The target is a lipid/polyisoprenoid-binding YceI-like domain-containing protein from Alteromonadaceae.

Target sequence: MKKTNLIGLFSAALFTLPAFAAWQVDNQQSRLSIVSVKNAAVTEVHHFQRLEGGLMDSGEFSLSIDLASISSGIEIRDTRMRELLFNVADFPRAVVSARVTPALYQSLKAGQSVATDIDFTINLHGQVGNMSAAVLVTALENGGLQVVTQQPLVLRASEFGLDAGIDALRDIAGLKNINTMVPVSFHLTLQPQ

Starting minibinder sequence: MKISYEKLMEIVKIYGEYAKRGEYEKAIEKLKEKFSNEVIEEFIEKYMPEEENGEFLLELLRR

Predicted starting complex, target first:
Amino acid sequence: MKKTNLIGLFSAALFTLPAFAAWQVDNQQSRLSIVSVKNAAVTEVHHFQRLEGGLMDSGEFSLSIDLASISSGIEIRDTRMRELLFNVADFPRAVVSARVTPALYQSLKAGQSVATDIDFTINLHGQVGNMSAAVLVTALENGGLQVVTQQPLVLRASEFGLDAGIDALRDIAGLKNINTMVPVSFHLTLQPQ
Amino acid sequence: MKISYEKLMEIVKIYGEYAKRGEYEKAIEKLKEKFSNEVIEEFIEKYMPEEENGEFLLELLRR
Repeated sequence: MKKTNLIGLFSAALFTLPAFAAWQVDNQQSRLSIVSVKNAAVTEVHHFQRLEGGLMDSGEFSLSIDLASISSGIEIRDTRMRELLFNVADFPRAVVSARVTPALYQSLKAGQSVATDIDFTINLHGQVGNMSAAVLVTALENGGLQVVTQQPLVLRASEFGLDAGIDALRDIAGLKNINTMVPVSFHLTLQPQ
Repeated sequence: MKISYEKLMEIVKIYGEYAKRGEYEKAIEKLKEKFSNEVIEEFIEKYMPEEENGEFLLELLRR
């Protein structure tokens, strides 16, 4: 197998484990978006520009979201989200962990899809929550995988200690309210290694 | 100057209480009761750009 060649006799003394993911998140072909609703009517969509993660042969998945990479297309809004909402100086990343049964994707031929729910944990703003995402998993021609939300999942800001930050964003912008229920959607491209 | 997260959140809470009603002069007056002009100026310059009333707020501060 090509993976055994990568572990390579030549470097064995410097590497203690085959810690490389079998698939890595391709940041350039992935997107994770959140939706905010202001004053009960104004809807805005933001995304994170830096995602890192991988899926092991064991089915162990991790995704690290750089919260400072939040992008609304408006720099002052991004600065306020980094510093008031997320407090990225203290909480720079959101970390998603899941275990996916390998049989789910191992029999997919290129172009085939399977719909499933993925249970995961997320560590966000120093709080750990348990969530589930309804996704479609598609096998790609190159041996990669694409994972797409079939419907948005909804993150409750209060479960992650984010209500004060949402209130601060509301206050600094002179708004009446910002909804604390946050729809999240994503597509992740996982490239074979 | 770096405003601590706790100080920043307090400034935003005071500012927002009056700014949501358009009472910007009162917002600045209340901030001056608790914070130095230097701190308030840094808050405005960093978080309140010109298109978000930044220059107007600086004028109010300097009165």

All structures and binding effects here come from computed models of the complex, not from measurements.

Briefly: E52Q and binding? No predicted effect, so the starting design remains the reference, the best so far. In the binder's fourth helix, Glu52 forms a salt bridge with the target's Arg80, which neutral Gln only grazes. That charge pair appears dispensable.

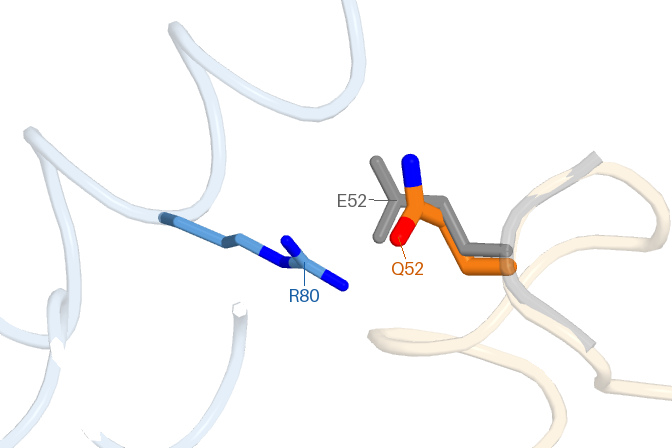
E52Q beside the target's Arg80, with the old side chain gray, the new one orange and target residues blue. The close-ups each come from a single predicted structure, whose polar contacts are dashed; only those that persist from model to model count as bonds in the text.

What's the verdict on M9W+K13R+K20E? Very unfavourable: predicted binding is far weaker, with no reliable binding geometry. All three sit in the binder's first helix, where Met9 rests on the target's Ala164 and Ala168 and the lysines hardly reach the target. Bulky Trp may not fit, but this round cannot single it out.

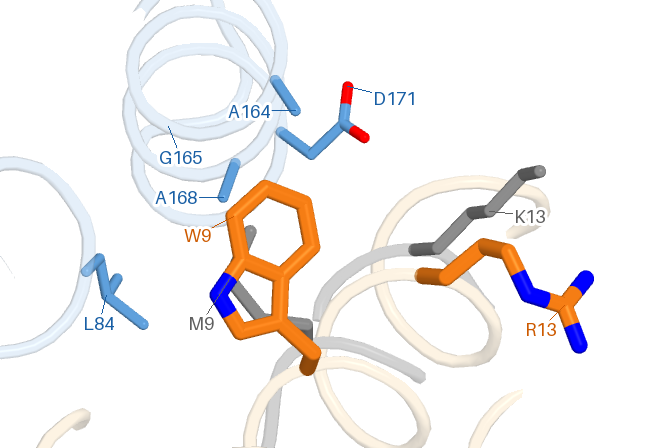
M9W and K13R with the target's Leu84, Ala164, Gly165, Ala168 and Asp171.

How would Y5W+F43Y+K46R change the interaction with the target? It would weaken it, the model predicts. In the binder's third helix, Tyr43 keeps Phe's contact with target Ile172, and Arg46 keeps Lys's salt bridge to target Glu83. In the first helix, Trp5 adds a hydrogen bond to the target's Glu83 backbone but loses Tyr's packing against Leu84.

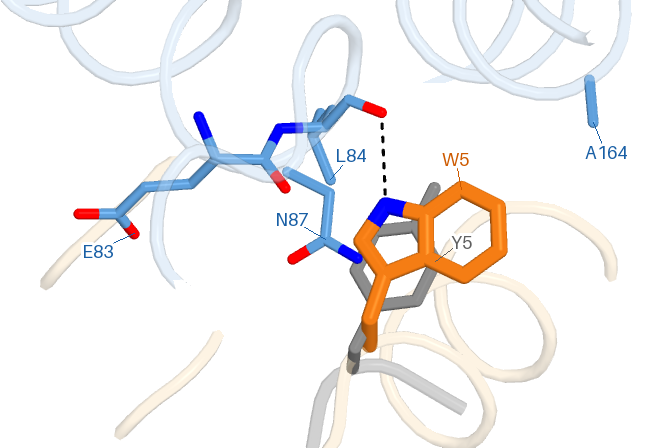
Y5W with the target's Glu83, Leu84, Asn87 and Ala164.

What does Y5W alone do to the interaction? It loosens it in the prediction. Tyr5 both packs against the target's Leu84 and hydrogen-bonds to its backbone. Trp still touches target Asn87, but bonds to the Glu83 backbone and leaves Leu84. The smaller phenol ring seems better shaped to do both jobs.

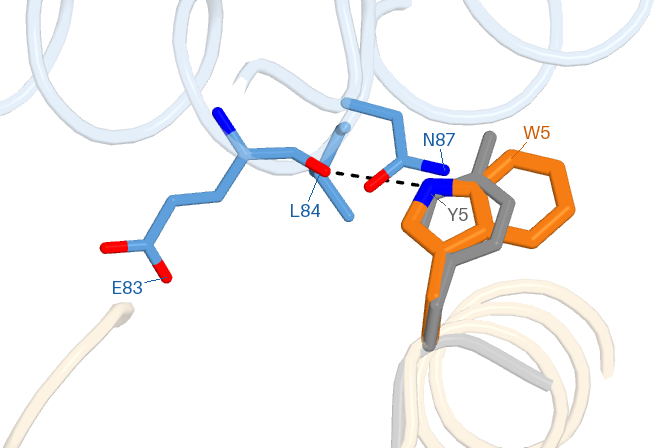
Y5W with the target's Glu83, Leu84 and Asn87.

Briefly: M9F and binding? Predicted binding is greatly impaired. Phe keeps Met's contacts with the target's Ala164 and Ala168 and adds Leu84 and Gly165, but the binder's Tyr5 loses its hydrogen bond and packing with Leu84. A rigid ring may crowd a spot where flexible Met can adapt.

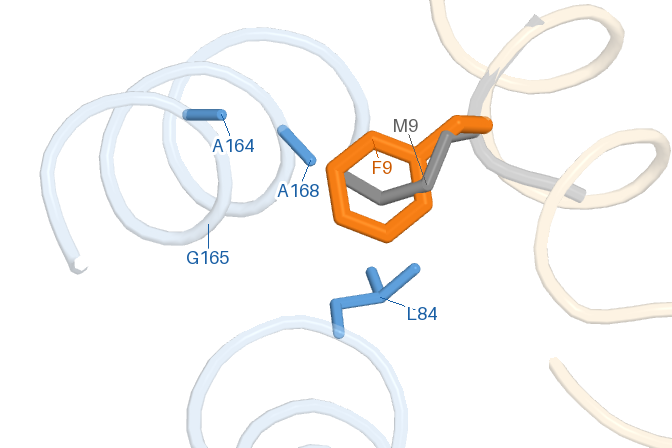
M9F with the target's Leu84, Ala164, Gly165 and Ala168.

What's the verdict on Y5I+M9T+F43D? Strongly unfavourable for predicted binding, and the model cannot place the binder with confidence. Ile5 lacks Tyr's hydroxyl, Thr9 is shorter than Met, and Asp43 brings a charge where Phe met the target's nonpolar Ile172. Any of these could contribute.

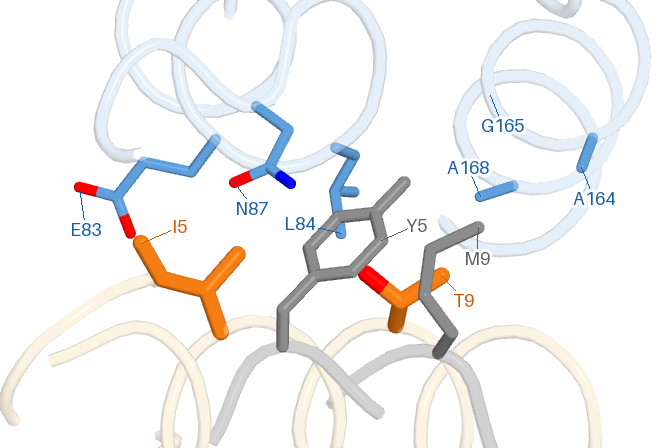
Y5I and M9T, laid onto the earlier design's pose, with the target's Glu83, Leu84, Asn87, Ala164 and Ala168.

How would A27V change the interaction? It is predicted to strengthen it, and Val27 joins the reference. Neither Ala nor Val at this position in the binder's second helix has a lasting target contact. Elsewhere, binder Val12 leaves target Asp171 and binder Tyr47 leaves target Ile172. The contacts do not explain the gain, though Val might improve the binder's own packing.

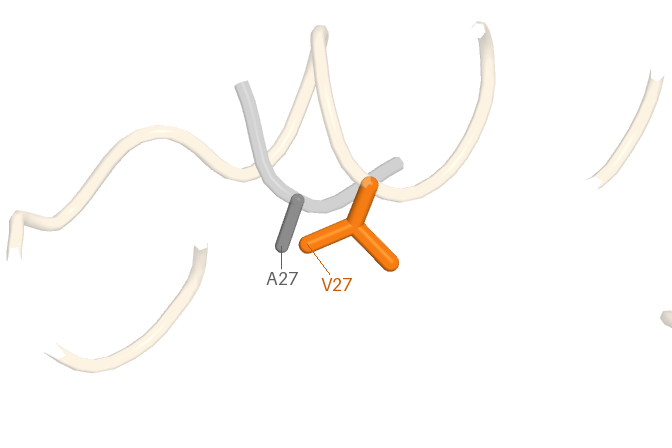
A27V, with no target residue close enough to be drawn.

What does Y47L do to the interaction? It tightens it in the model, and the mutation is kept. In the binder's third helix, Leu gives up Tyr's hydrogen bond and packing with target Glu83. It retains the Thr79 contact and the backbone hydrogen bond to Arg80, while adding packing on the target's Arg80 and Ile172. Binder Met1 now reaches Glu83. A compact aliphatic side chain apparently suits this spot better than an aromatic ring.

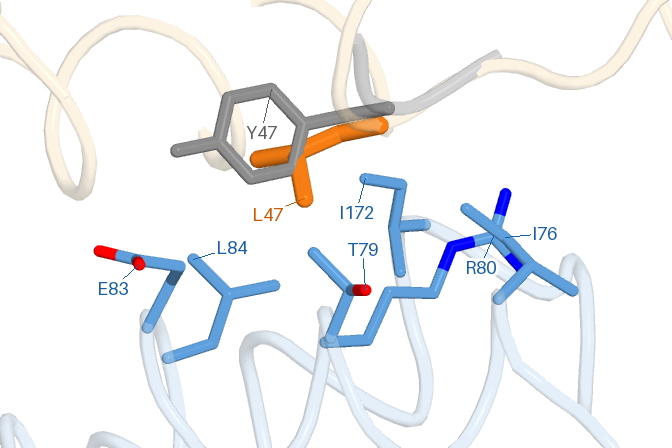
Y47L with the target's Thr79, Arg80, Glu83, Leu84 and Ile172.

Briefly: M9F and binding, on this updated reference? The mutation impairs predicted binding. Phe again adds the target's Leu84 and Gly165 to Met's contacts, though binder Tyr5 now keeps its hold. Disturbing Tyr5 therefore cannot be the whole explanation, and touching more of the target need not mean fitting it better.

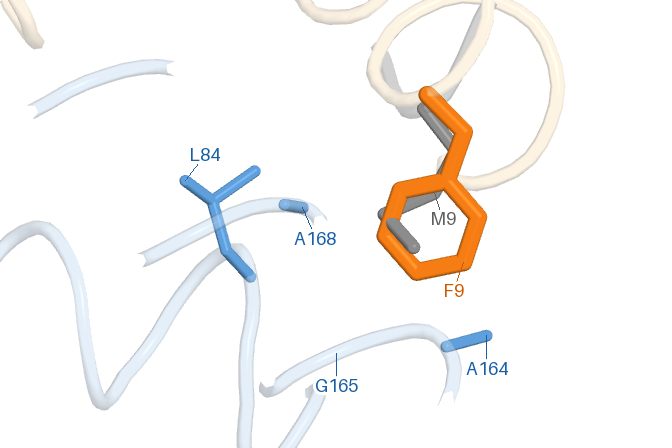
M9F with the target's Leu84, Ala164, Gly165 and Ala168.

What's the verdict on K2R+M9L+M48F? Neutral: predicted binding is about unchanged, so the reference stays. Binder position 2 remains off the interface, Leu9 only brushes the alanines Met packed against, and Phe48, in a loop, takes over Met's contact with target Ile172. Binder Glu51 gains contact with target Ile76, while Glu52 loses its salt bridge.

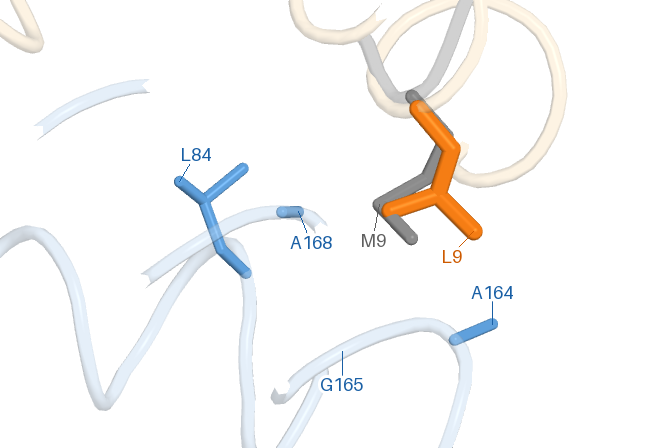
M9L with the target's Leu84, Ala164, Gly165 and Ala168.

How would K2R+K20R+V39E change the interaction? It likely wouldn't, by the prediction, and none is kept. These binder positions, near the N-terminus and in the first and third helices, make no persistent target contact before or after. That may be why even a new charge at position 39 is tolerated.

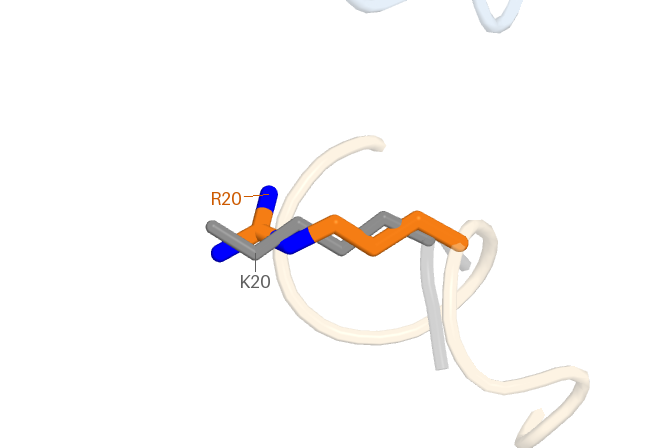
K20R, with no target residue close enough to be drawn.

What does V12T+M48F+P49G do to the interaction? Nothing notable; the modelled interaction holds, as does the reference. In the binder's first helix, Thr12, shaped like Val but more polar, keeps the target's Ala168 and Ile172 and loses Leu84. Phe48 stays on Ile172, and Gly49 all but loses Pro's contact with target Ile76. Binder Glu51 replaces Glu52 as the partner of target Arg80.

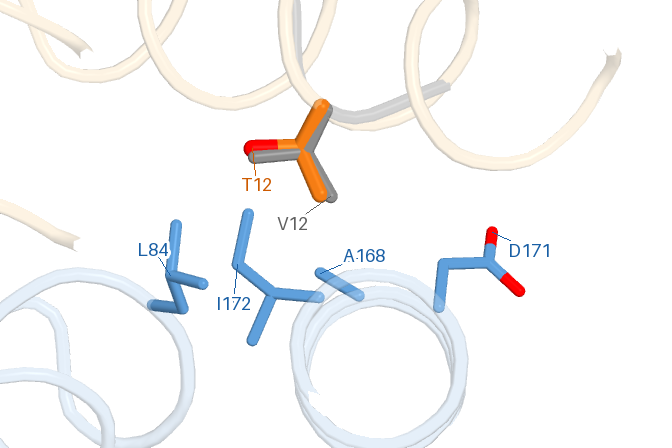
V12T with the target's Leu84, Ala168, Asp171 and Ile172.

Briefly: M1A+L8F+F43M and binding? Together they impair it in the model. Ala1 loses Met's contact with target Glu83, Phe8 in the first helix only skims Glu83 and Leu84 where Leu packed, and Met43 loses Phe's hold on target Ile172. Binder Leu47 leaves Ile172 too. Binder Tyr15 gains target Asp171 and Glu51 takes over the salt bridge, but the lost packing probably outweighs both.

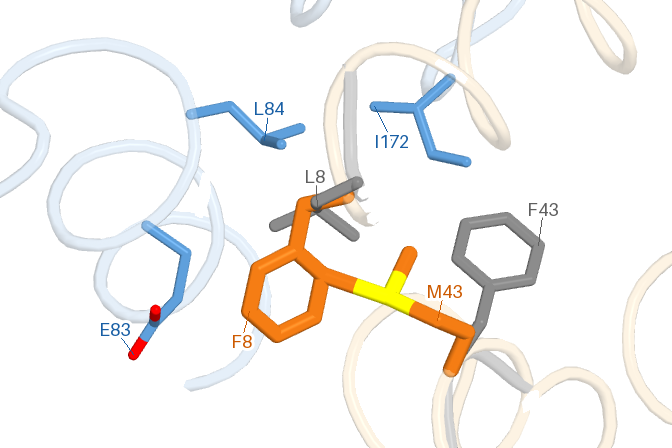
L8F and F43M with the target's Glu83, Leu84 and Ile172.

What's the verdict on Y5S+V12R+E52Y? Unfavourable, with far weaker predicted binding and no dependable placement of the binder. Ser5 is probably too short to copy Tyr's hold on target Leu84, Arg12 puts a long charged chain where Val met nonpolar residues, and Tyr52 cannot form a salt bridge. Since that bridge was expendable earlier, the first two are likelier causes.

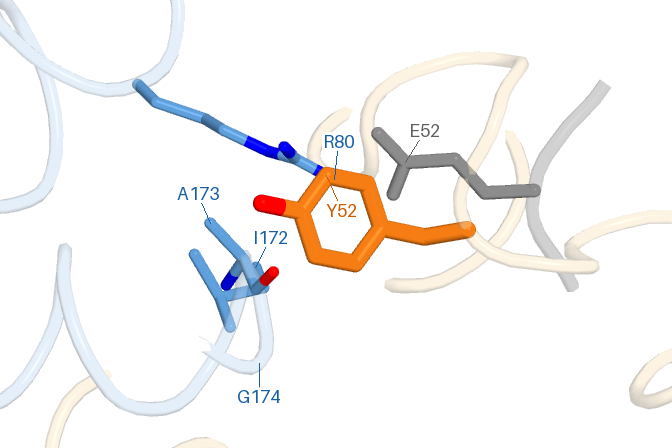
E52Y, laid onto the earlier design's pose, with the target's Arg80, Ile172, Ala173 and Gly174.

How would L8F+G16F+F43K change the interaction? It would greatly weaken it in the prediction, leaving the binder's position uncertain. Phe8 enlarges the residue against target Glu83 and Leu84, Phe16 adds a ring where Gly in the first helix just skirted target Asp171, and Lys43 brings charge toward Ile172. Crowding and a buried charge are both plausible, but cannot be separated here.

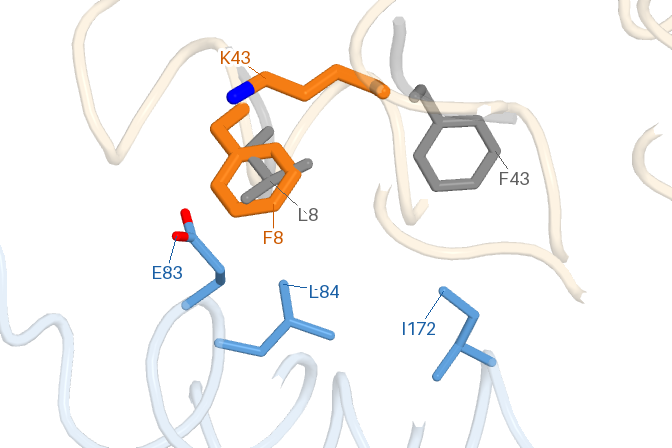
L8F and F43K with the target's Glu83, Leu84 and Ile172.

What does M9L alone do to the interaction? Very little in the model, so Met stays. Leu only lightly touches the target's Leu84, Ala164 and Ala168, whereas Met packs on both alanines. Set beside Phe, this suggests that looser contact here costs less than a bulky ring.

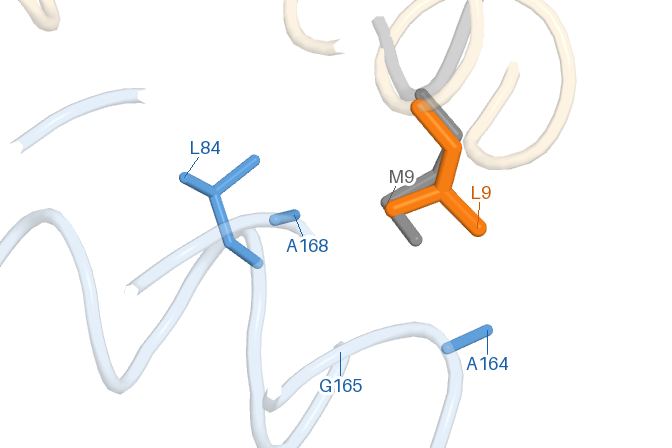
M9L with the target's Leu84, Ala164, Gly165 and Ala168.

Briefly: M48F and binding? No real effect is predicted, and the reference stands. Phe packs against the target's Ile172 as Met does, so this loop position seems to accept either hydrophobic shape. Binder Glu52 loses its salt bridge to target Arg80, again without evident cost.

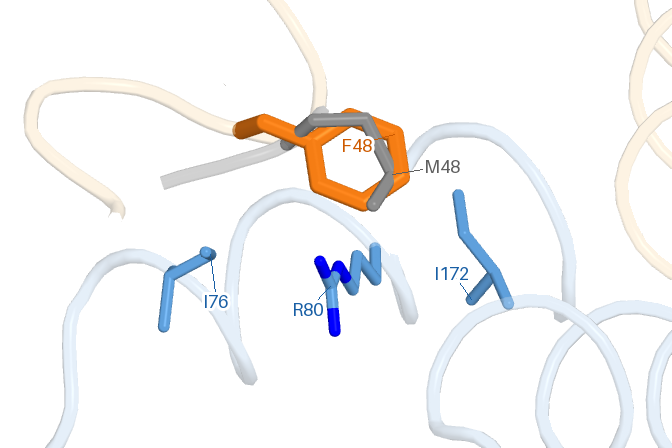
M48F with the target's Ile76, Arg80 and Ile172.

What's the verdict on L47M+E50G+E59K? Favourable: predicted binding improves, and all three are kept. Met47 retains the backbone hydrogen bond to target Arg80 and the Ile172 contact, but trades Leu's packing on Thr79 and Arg80 for Glu83 and Leu84. Binder positions 50, in a loop, and 59, in the fourth helix, stay off the interface. Binder Glu51 now packs on target Ile76 and takes over the Arg80 salt bridge from Glu52. Met's reach or Gly's flexibility could help, but neither is tested alone.

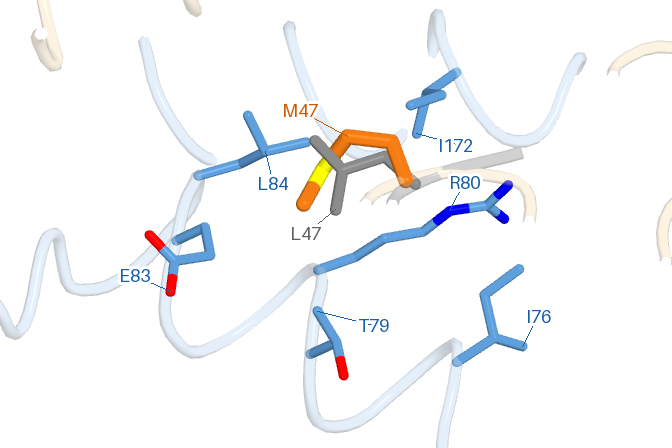
L47M with the target's Thr79, Arg80, Glu83, Leu84 and Ile172.

This last reference is the best design overall, with a confidently modelled interface and far better predicted binding than the start. It carries A27V+Y47M+E50G+E59K.

Final sequence: MKISYEKLMEIVKIYGEYAKRGEYEKVIEKLKEKFSNEVIEEFIEKMMPGEENGEFLLKLLRR

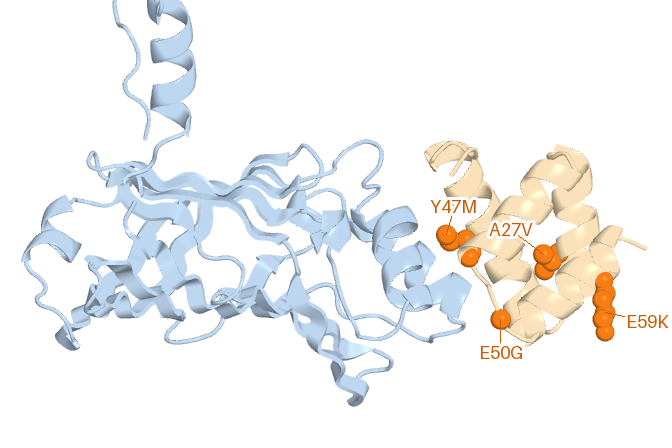
The whole final complex, with the target pale blue, the binder pale orange and side chains that differ from the start as orange spheres.

The predictions favor a binder that covers the target's helical patch around Leu84, Ala168 and Ile172 with well-fitted nonpolar side chains. In the binder's first helix, that means Tyr5 for packing and a backbone hydrogen bond at target Leu84, Leu8 beside it, Met or Leu at position 9, and a small residue such as Val at 12. Around target Ile172, they favor aliphatic Leu or Met at binder position 47, supported by Tyr15, Phe43 and either Met or Phe at 48. Val27 helps without touching the target. Binder Glu51 or Glu52 can pair with target Arg80, but that bridge appears optional.

The predictions argue most directly against Trp at binder position 5 and Phe at 9. Charges at 12 or 43 and added bulk at 8 or 16 also look risky, although they appear only in combined mutations.